The target is 4-oxalocrotonate tautomerase, a bacterial enzyme.

Target sequence: MPLVTLTLKRNRPAEERRAIADAVHAALVDSIGIPADDRFQVVSSQFDDVIYDPAYLGISRTDDLVMIQVHLSTGRSVAQKKALFAAIATNLGALGIRPEDVLVTLVEIARENWSFGHGLATYADVPPPHLAGAA

Starting binder sequence: MSEKKAFKNLLKNFKIAIKFILKAYKKIKSDDDDDDDDLKEFAERRTENTIENLDRLLKNGKYSKKEKNALKNIKKFLKKLLKEIKKAR

This is the structural model for those sequences.
């Protein structure tokens, strides 16, 4: 169950923002095997309030920057994470976003640190699907 | 299986990009909009970026002959569209 925030500096039409969100979700489905209906995303445009280093690590960034934060449960391999980064860049590239303008962070969440409602630690006693077979 | 779905999604994304570029092009052709220079710059940049990303896929990707032909056709269309956007005033 990933929780995704997408922060865009350049204001885009709502349909385009949705296409970007859809492309990121498809990358998650394809790379880390979440169900297609397992989707929580916030998309915002923050033209004046996105500050970035245009040259960090020698990577040239522009105002077309998309910052993507993915909160997901622990247990995915490095290979799965690499595949996710590549799939996101490829999918957004087809939408006309340069790979240099795609910044992704993963925040891994221990299962006891999720509450999906009712004030319960939902996964504390019932593991998430990708860990259920590993017990 | 997921490679076939991934290529199909890739084609869908290119079609979406073309839709937005064409929308911008139609607005540029209308002389009623004071934003035409900013819209033209955005449409050019978007089209150029999409072409560059296509070139990266064709150079580095593992695609069948049929898949390569589809990507090459999209590139050809985008190059023509970029030329038209640059001509618009």

All structures and binding effects here are computational estimates that experiments would have to confirm.

Trial 1 is F42Y, in the binder's second helix, where the phenylalanine rests against the target's R10. The design ranks better, so Y42 is carried forward. The tyrosine gives up that packing and hydrogen bonds to the target's E16, while the binder's R46 no longer sits near the like-charged target R12. The likely benefit is that the added hydroxyl gives the ring a polar partner on a highly charged patch.

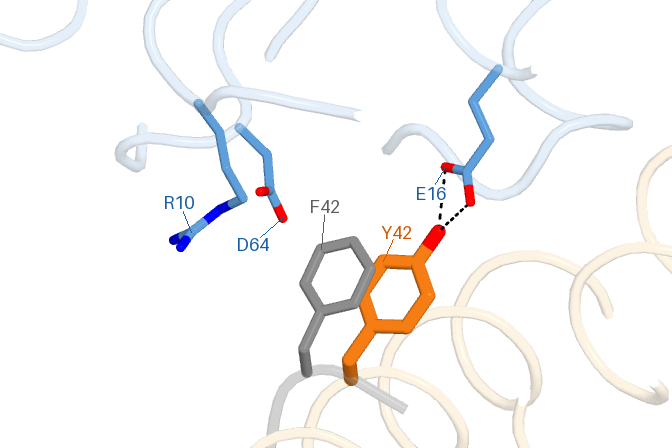
F42Y near target R10, E16 and D64, with the old side chain in gray, the new one in orange and target residues in blue. Dashes in these pictures mark polar contacts in a single prediction; a bond that most other predictions lack is treated as absent in the text.

Trial 2 tries N49Y in the same helix. The asparagine hydrogen bonds to the backbone of target G96 and lies against both G96 and R98. This ranks worse than the running best and is dropped. Tyrosine keeps only the R98 contact. Elsewhere, binder N13 picks up target A94, and binder N9 loses a hydrogen bond to target D30. A compact amide probably reaches this loop's backbone in a way that a large ring cannot.

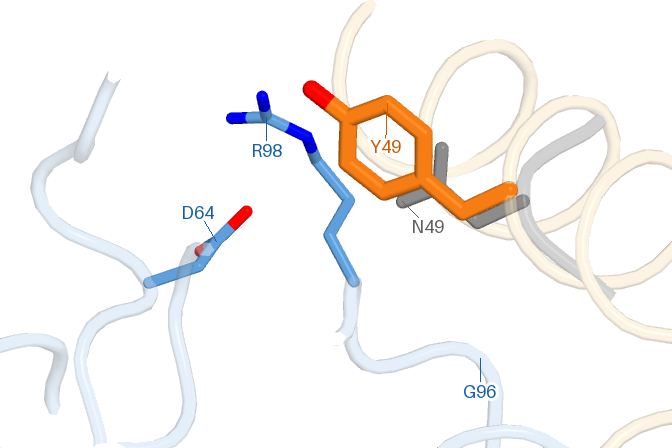
N49Y beside target D64, G96 and R98.

Next door, trial 3 makes the swap T50R, replacing a threonine that also hydrogen bonds to the target's G96 backbone. The result ranks far worse, and T50 stays. The variant cannot be placed reliably on the target, so there are no new contacts to read. My guess is that a bulky, charged group is hard to accommodate against the uncharged stretch from target G93 to I97.

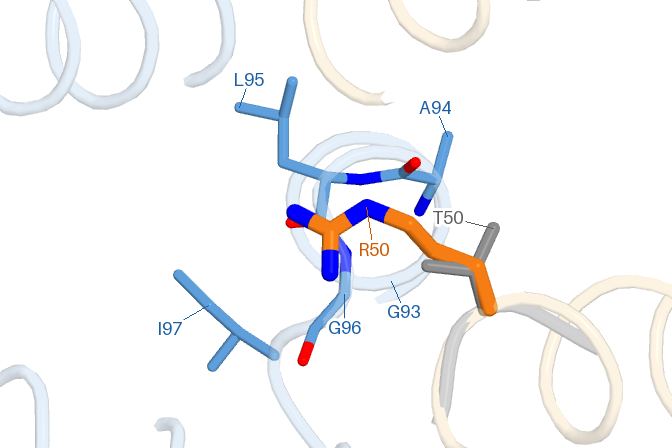
T50R overlaid on the earlier design's pose, with target G93 through I97.

Trial 4 moves to the first helix with A17Y, at an alanine that sits against the target's L95. The swap is predicted to destabilize the complex and is not kept. Tyrosine still touches L95 and finds no new partner, so the contacts alone don't explain the drop. The helix may simply lie too close to the target here to take a ring comfortably.

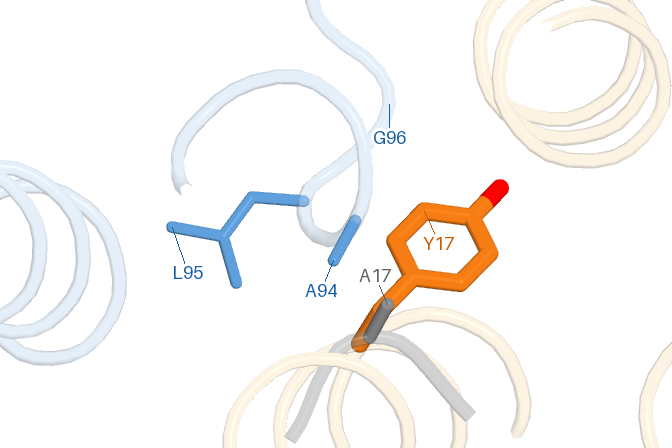
A17Y next to target A94, L95 and G96.

In trial 5, I16T changes another first-helix residue that leans on target L95. This one ranks better, and T16 joins the running best. Threonine touches L95 just as isoleucine does, leaving no obvious new interaction to credit. One possibility is that a slightly shorter side chain lets the helix settle more easily against the target.

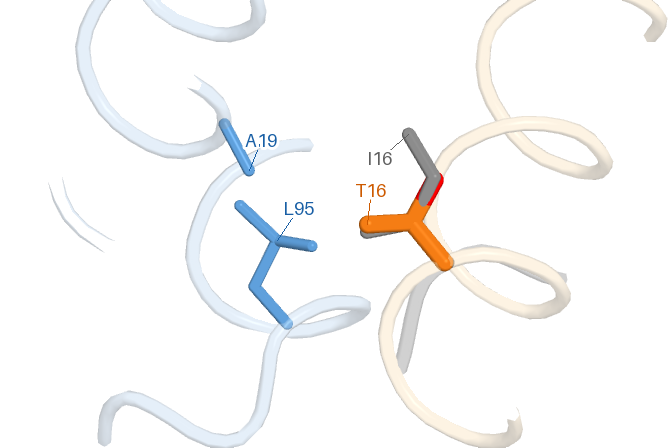
I16T with target A19 and L95.

Trial 6 stays at that position with T16V, exchanging the threonine on target L95 for a residue of nearly the same shape but with no hydroxyl. The ranking is essentially unchanged, so T16 remains. Valine keeps the L95 contact. Since the polar and nonpolar versions do equally well, the advantage over isoleucine more likely comes from size than from the hydroxyl.

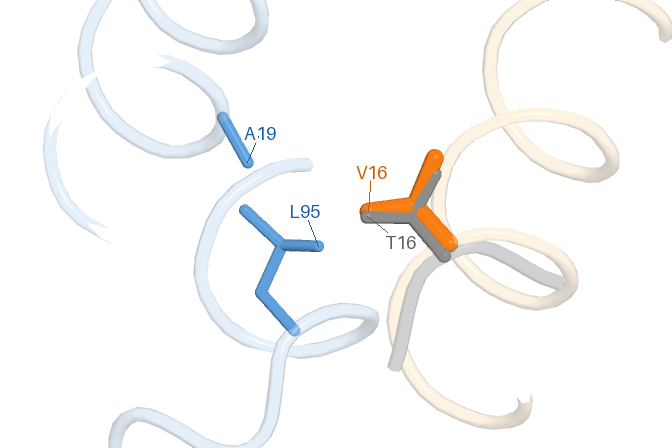
T16V alongside target A19 and L95.

Trial 7 is F14K, at a first-helix phenylalanine that covers the target's A94. It ranks far worse and is discarded. Lysine still reaches A94, but the contacts around it shift. Binder L10 and N13 now press on A94 too, and binder N9 switches its hydrogen bond from target D30 to N91. Binder T50 and N53 lose their bonds to the backbone of target G96 and I97, respectively. The ring probably helps position both helices over this nonpolar spot, a job for which a flexible, charged chain is poorly suited.

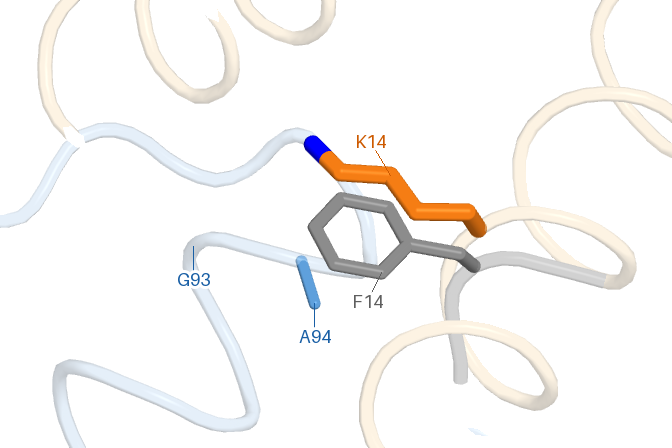
F14K by target G93 and A94.

Trial 8 puts the opposite charge in place of the same ring on target A94, with F14E. This is predicted to destabilize the complex severely, and F14 is retained. No dependable binding pose emerges. With both charges faring badly, the sign is unlikely to be the issue. More plausibly, the position needs hydrophobic bulk, and an alanine methyl group offers nothing to offset a charge.

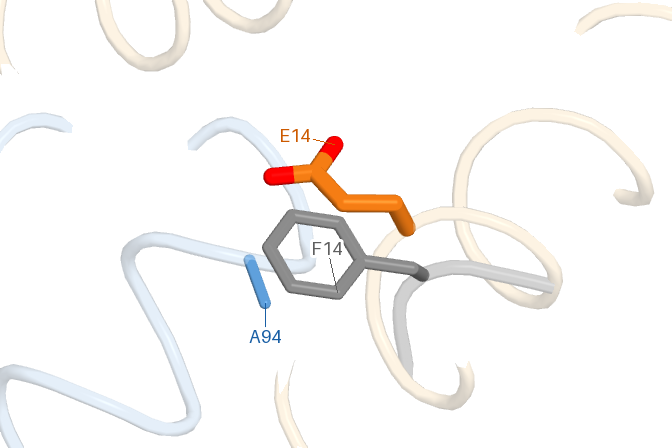
F14E and target A94.

For trial 9 the swap is R45G, in the second helix. The arginine forms a salt bridge with target D64, although it also lies near the positively charged target R10. The design ranks worse, so R45 stays. Glycine makes no lasting contact with the target. The salt bridge seems to be worth more than any relief from repulsion, and glycine's flexibility may also loosen the helix.

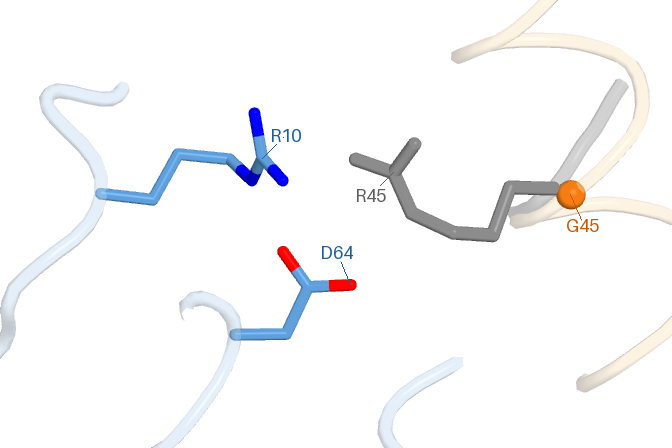
R45G near target R10 and D64.

Trial 10, K23M, replaces a first-helix lysine that is salt bridged to target E15. It ranks far worse than the running best and is set aside. Methionine only grazes E15. The two side chains have similar reach, which points to the positive charge as the feature that matters opposite this glutamate.

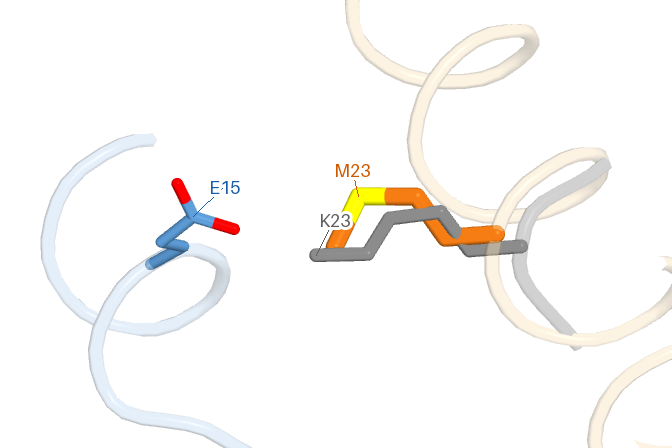
K23M opposite target E15.

Trial 11 tests R56Y in the second helix, where the arginine lies against target P99 and pairs with target E100. The prediction is a strongly destabilized complex, and the swap is dropped. The variant's position on the target is too uncertain to interpret. Tyrosine cannot form the salt bridge, and its rigid ring may follow the loop less well than arginine's flexible chain, but this trial cannot separate those effects.

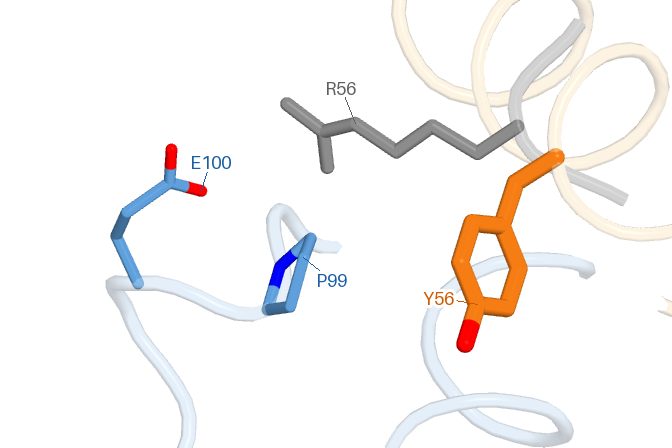
R56Y with target P99 and E100.

In trial 12, L10M alters a first-helix leucine that only brushes target T90 and A94. The design ranks far worse, and L10 is kept. Methionine brushes the same residues. Farther off, binder L57 loses its contact with target T90, while binder Y42 gains packing on target R10 and a hydrogen bond to target R12. These changes don't readily account for so large a drop. Perhaps leucine's branched shape supports the packing between the binder's helices, which would make it matter despite its light contact with the target.

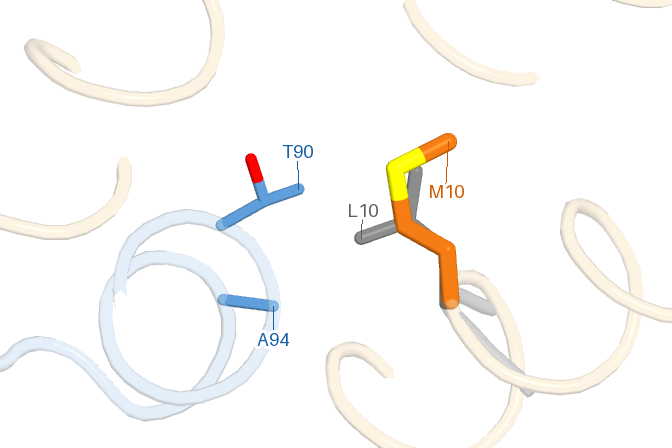
L10M near target T90 and A94.

Trial 13 returns to the arginine that pairs with target D64 and neighbors target R10, this time with R45P. It ranks far worse and is not carried forward. Proline has no persistent target contact, though binder Y42 now rests on R10. The salt bridge is lost, as with glycine. Proline also lacks the backbone NH that a helix relies on, which probably explains the heavier penalty.

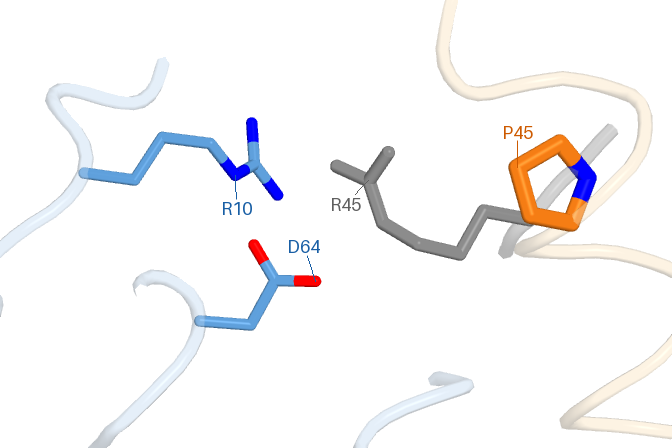
R45P beside target R10 and D64.

Trial 14 is T50M, again at the threonine that hydrogen bonds to the target's G96 backbone. The swap is predicted to stabilize the complex, and M50 enters the running best. Methionine gives up the bond and lightly touches target G93, A94, L95 and G96. A flexible, nonpolar chain seems to suit this stretch well enough to outweigh that loss. It also suggests that arginine's trouble here comes from its charge or bulky tip, more than from the missing hydrogen bond.

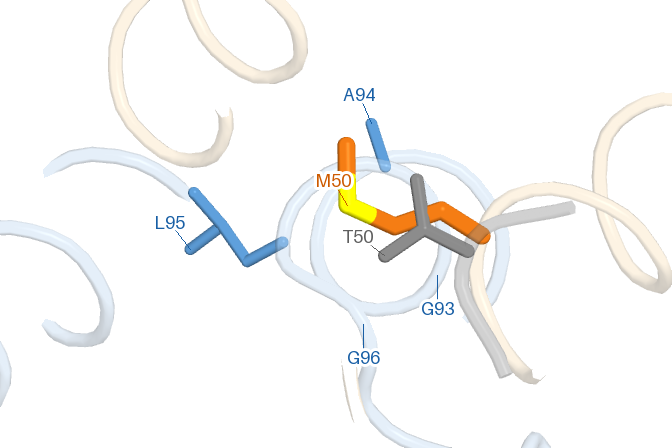
T50M along target G93, A94, L95 and G96.

One helical turn along, trial 15 makes the swap N53L. The asparagine sits against target G93 and hydrogen bonds to the backbone of G93 and I97. The design ranks about level with the running best, which keeps N53. Leucine lies on target G93 and A94, and binder M50 settles onto target G96. Meanwhile, binder Y42 loses its hydrogen bond to target E16, and binder R56 its salt bridge to target E100. The added nonpolar packing appears roughly to offset the lost polar interactions.

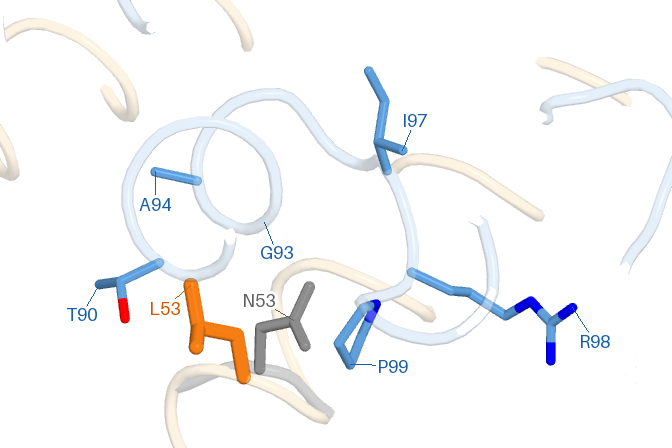
N53L among target T90, G93, A94 and I97 through P99.

Trial 16 is N13I, at a first-helix asparagine that rests on target L95. It ranks better, so I13 is carried forward. Isoleucine keeps L95 and also reaches target A23, N91 and A94, while binder T16 comes away from L95. A branched hydrocarbon probably fills this mostly nonpolar patch between target helices better than an amide does.

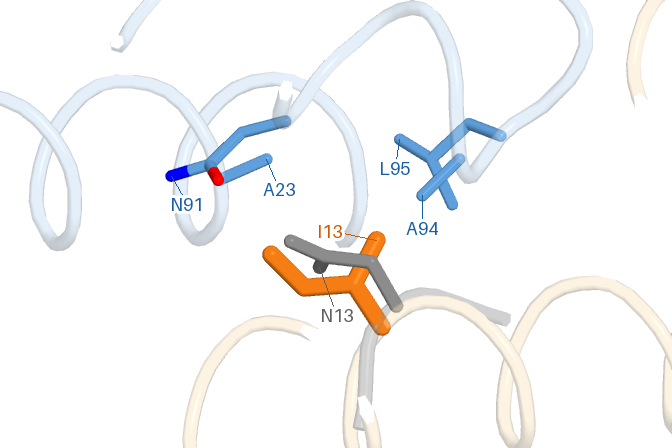
N13I with target A23, N91, A94 and L95.

Trial 17 reverses a charge in the second helix with D55K, at an aspartate that has no regular contact with the target. The ranking hardly moves, and D55 stays. Lysine finds no partner on the target either, so the position probably lies too far from the interface for its charge to matter.

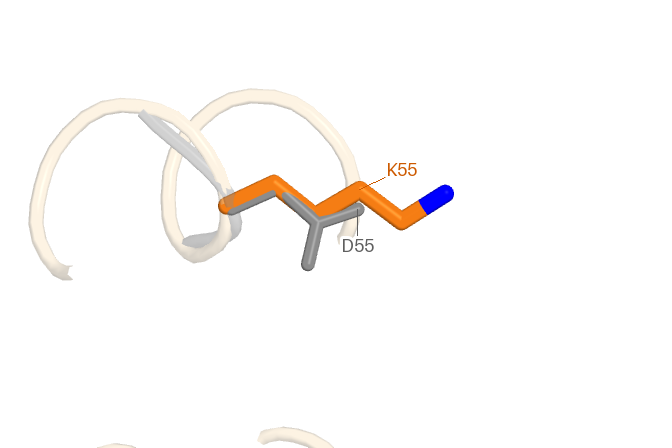
D55K, with no target residue near enough to be drawn.

Trial 18, M1D, changes the binder's N-terminal loop, where the methionine rests against target D30. There is no appreciable change in rank, and M1 is kept. Aspartate makes no sustained contact with the target. A chain end can likely move away from a like charge at little cost, and the original contact seems to contribute little.

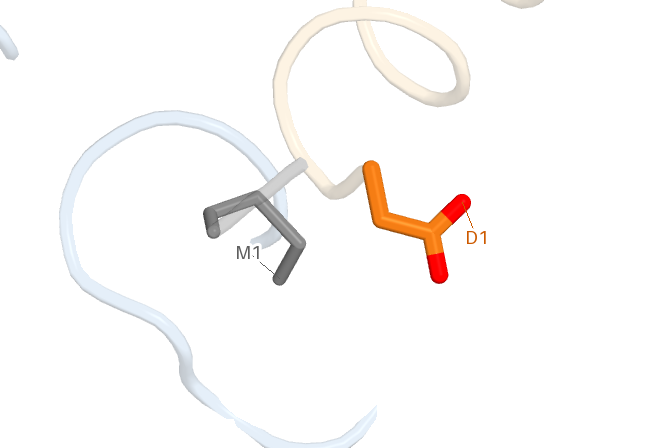
M1D, with the old binder overlaid on the new pose and no target residue near enough to be drawn.

The best design overall is the one from trial 16, which combines F42Y, I16T, T50M and N13I. It ranks far better than the starting binder, and its interface is predicted with confidence.

Final binder sequence: MSEKKAFKNLLKIFKTAIKFILKAYKKIKSDDDDDDDDLKEYAERRTENMIENLDRLLKNGKYSKKEKNALKNIKKFLKKLLKEIKKAR

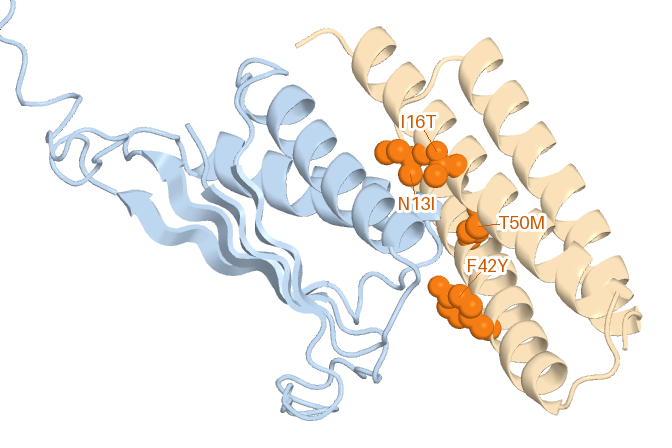
The whole final complex, with the target in pale blue, the binder in pale orange and the side chains that differ from the start as orange spheres.

For this target, the predictions favor a well-fitted nonpolar center around its A94 and L95. On the binder, that means a branched hydrophobic residue at position 13, phenylalanine at 14, leucine at 10, and methionine at 50, which rests on A94 in the final model. Smaller side chains do better at the neighboring positions, with threonine or valine at 16 and alanine at 17.

Around that center, the predictions favor polar groups matched to specific partners. Binder K23 pairs with target E15, binder R45 with target D64, and binder Y42 hydrogen bonds to target E16. Binder N49 reaches the target's G96 backbone, while position 53 accepts either asparagine or leucine. Arginine is preferred over tyrosine at 56, although in the final model it lies on target P99 without the E100 salt bridge. Binder F20, against target E15, E16 and A19, and binder R46, bonded to target E16 and the L95 backbone, also belong to the modelled interface but are never varied.

The predictions argue against charge at binder position 14, arginine at 50, tyrosine at 17, 49 or 56, and methionine at 10 or 23. They also disfavor glycine and especially proline at 45, within the second helix. Positions 1 and 55 appear to leave room for change.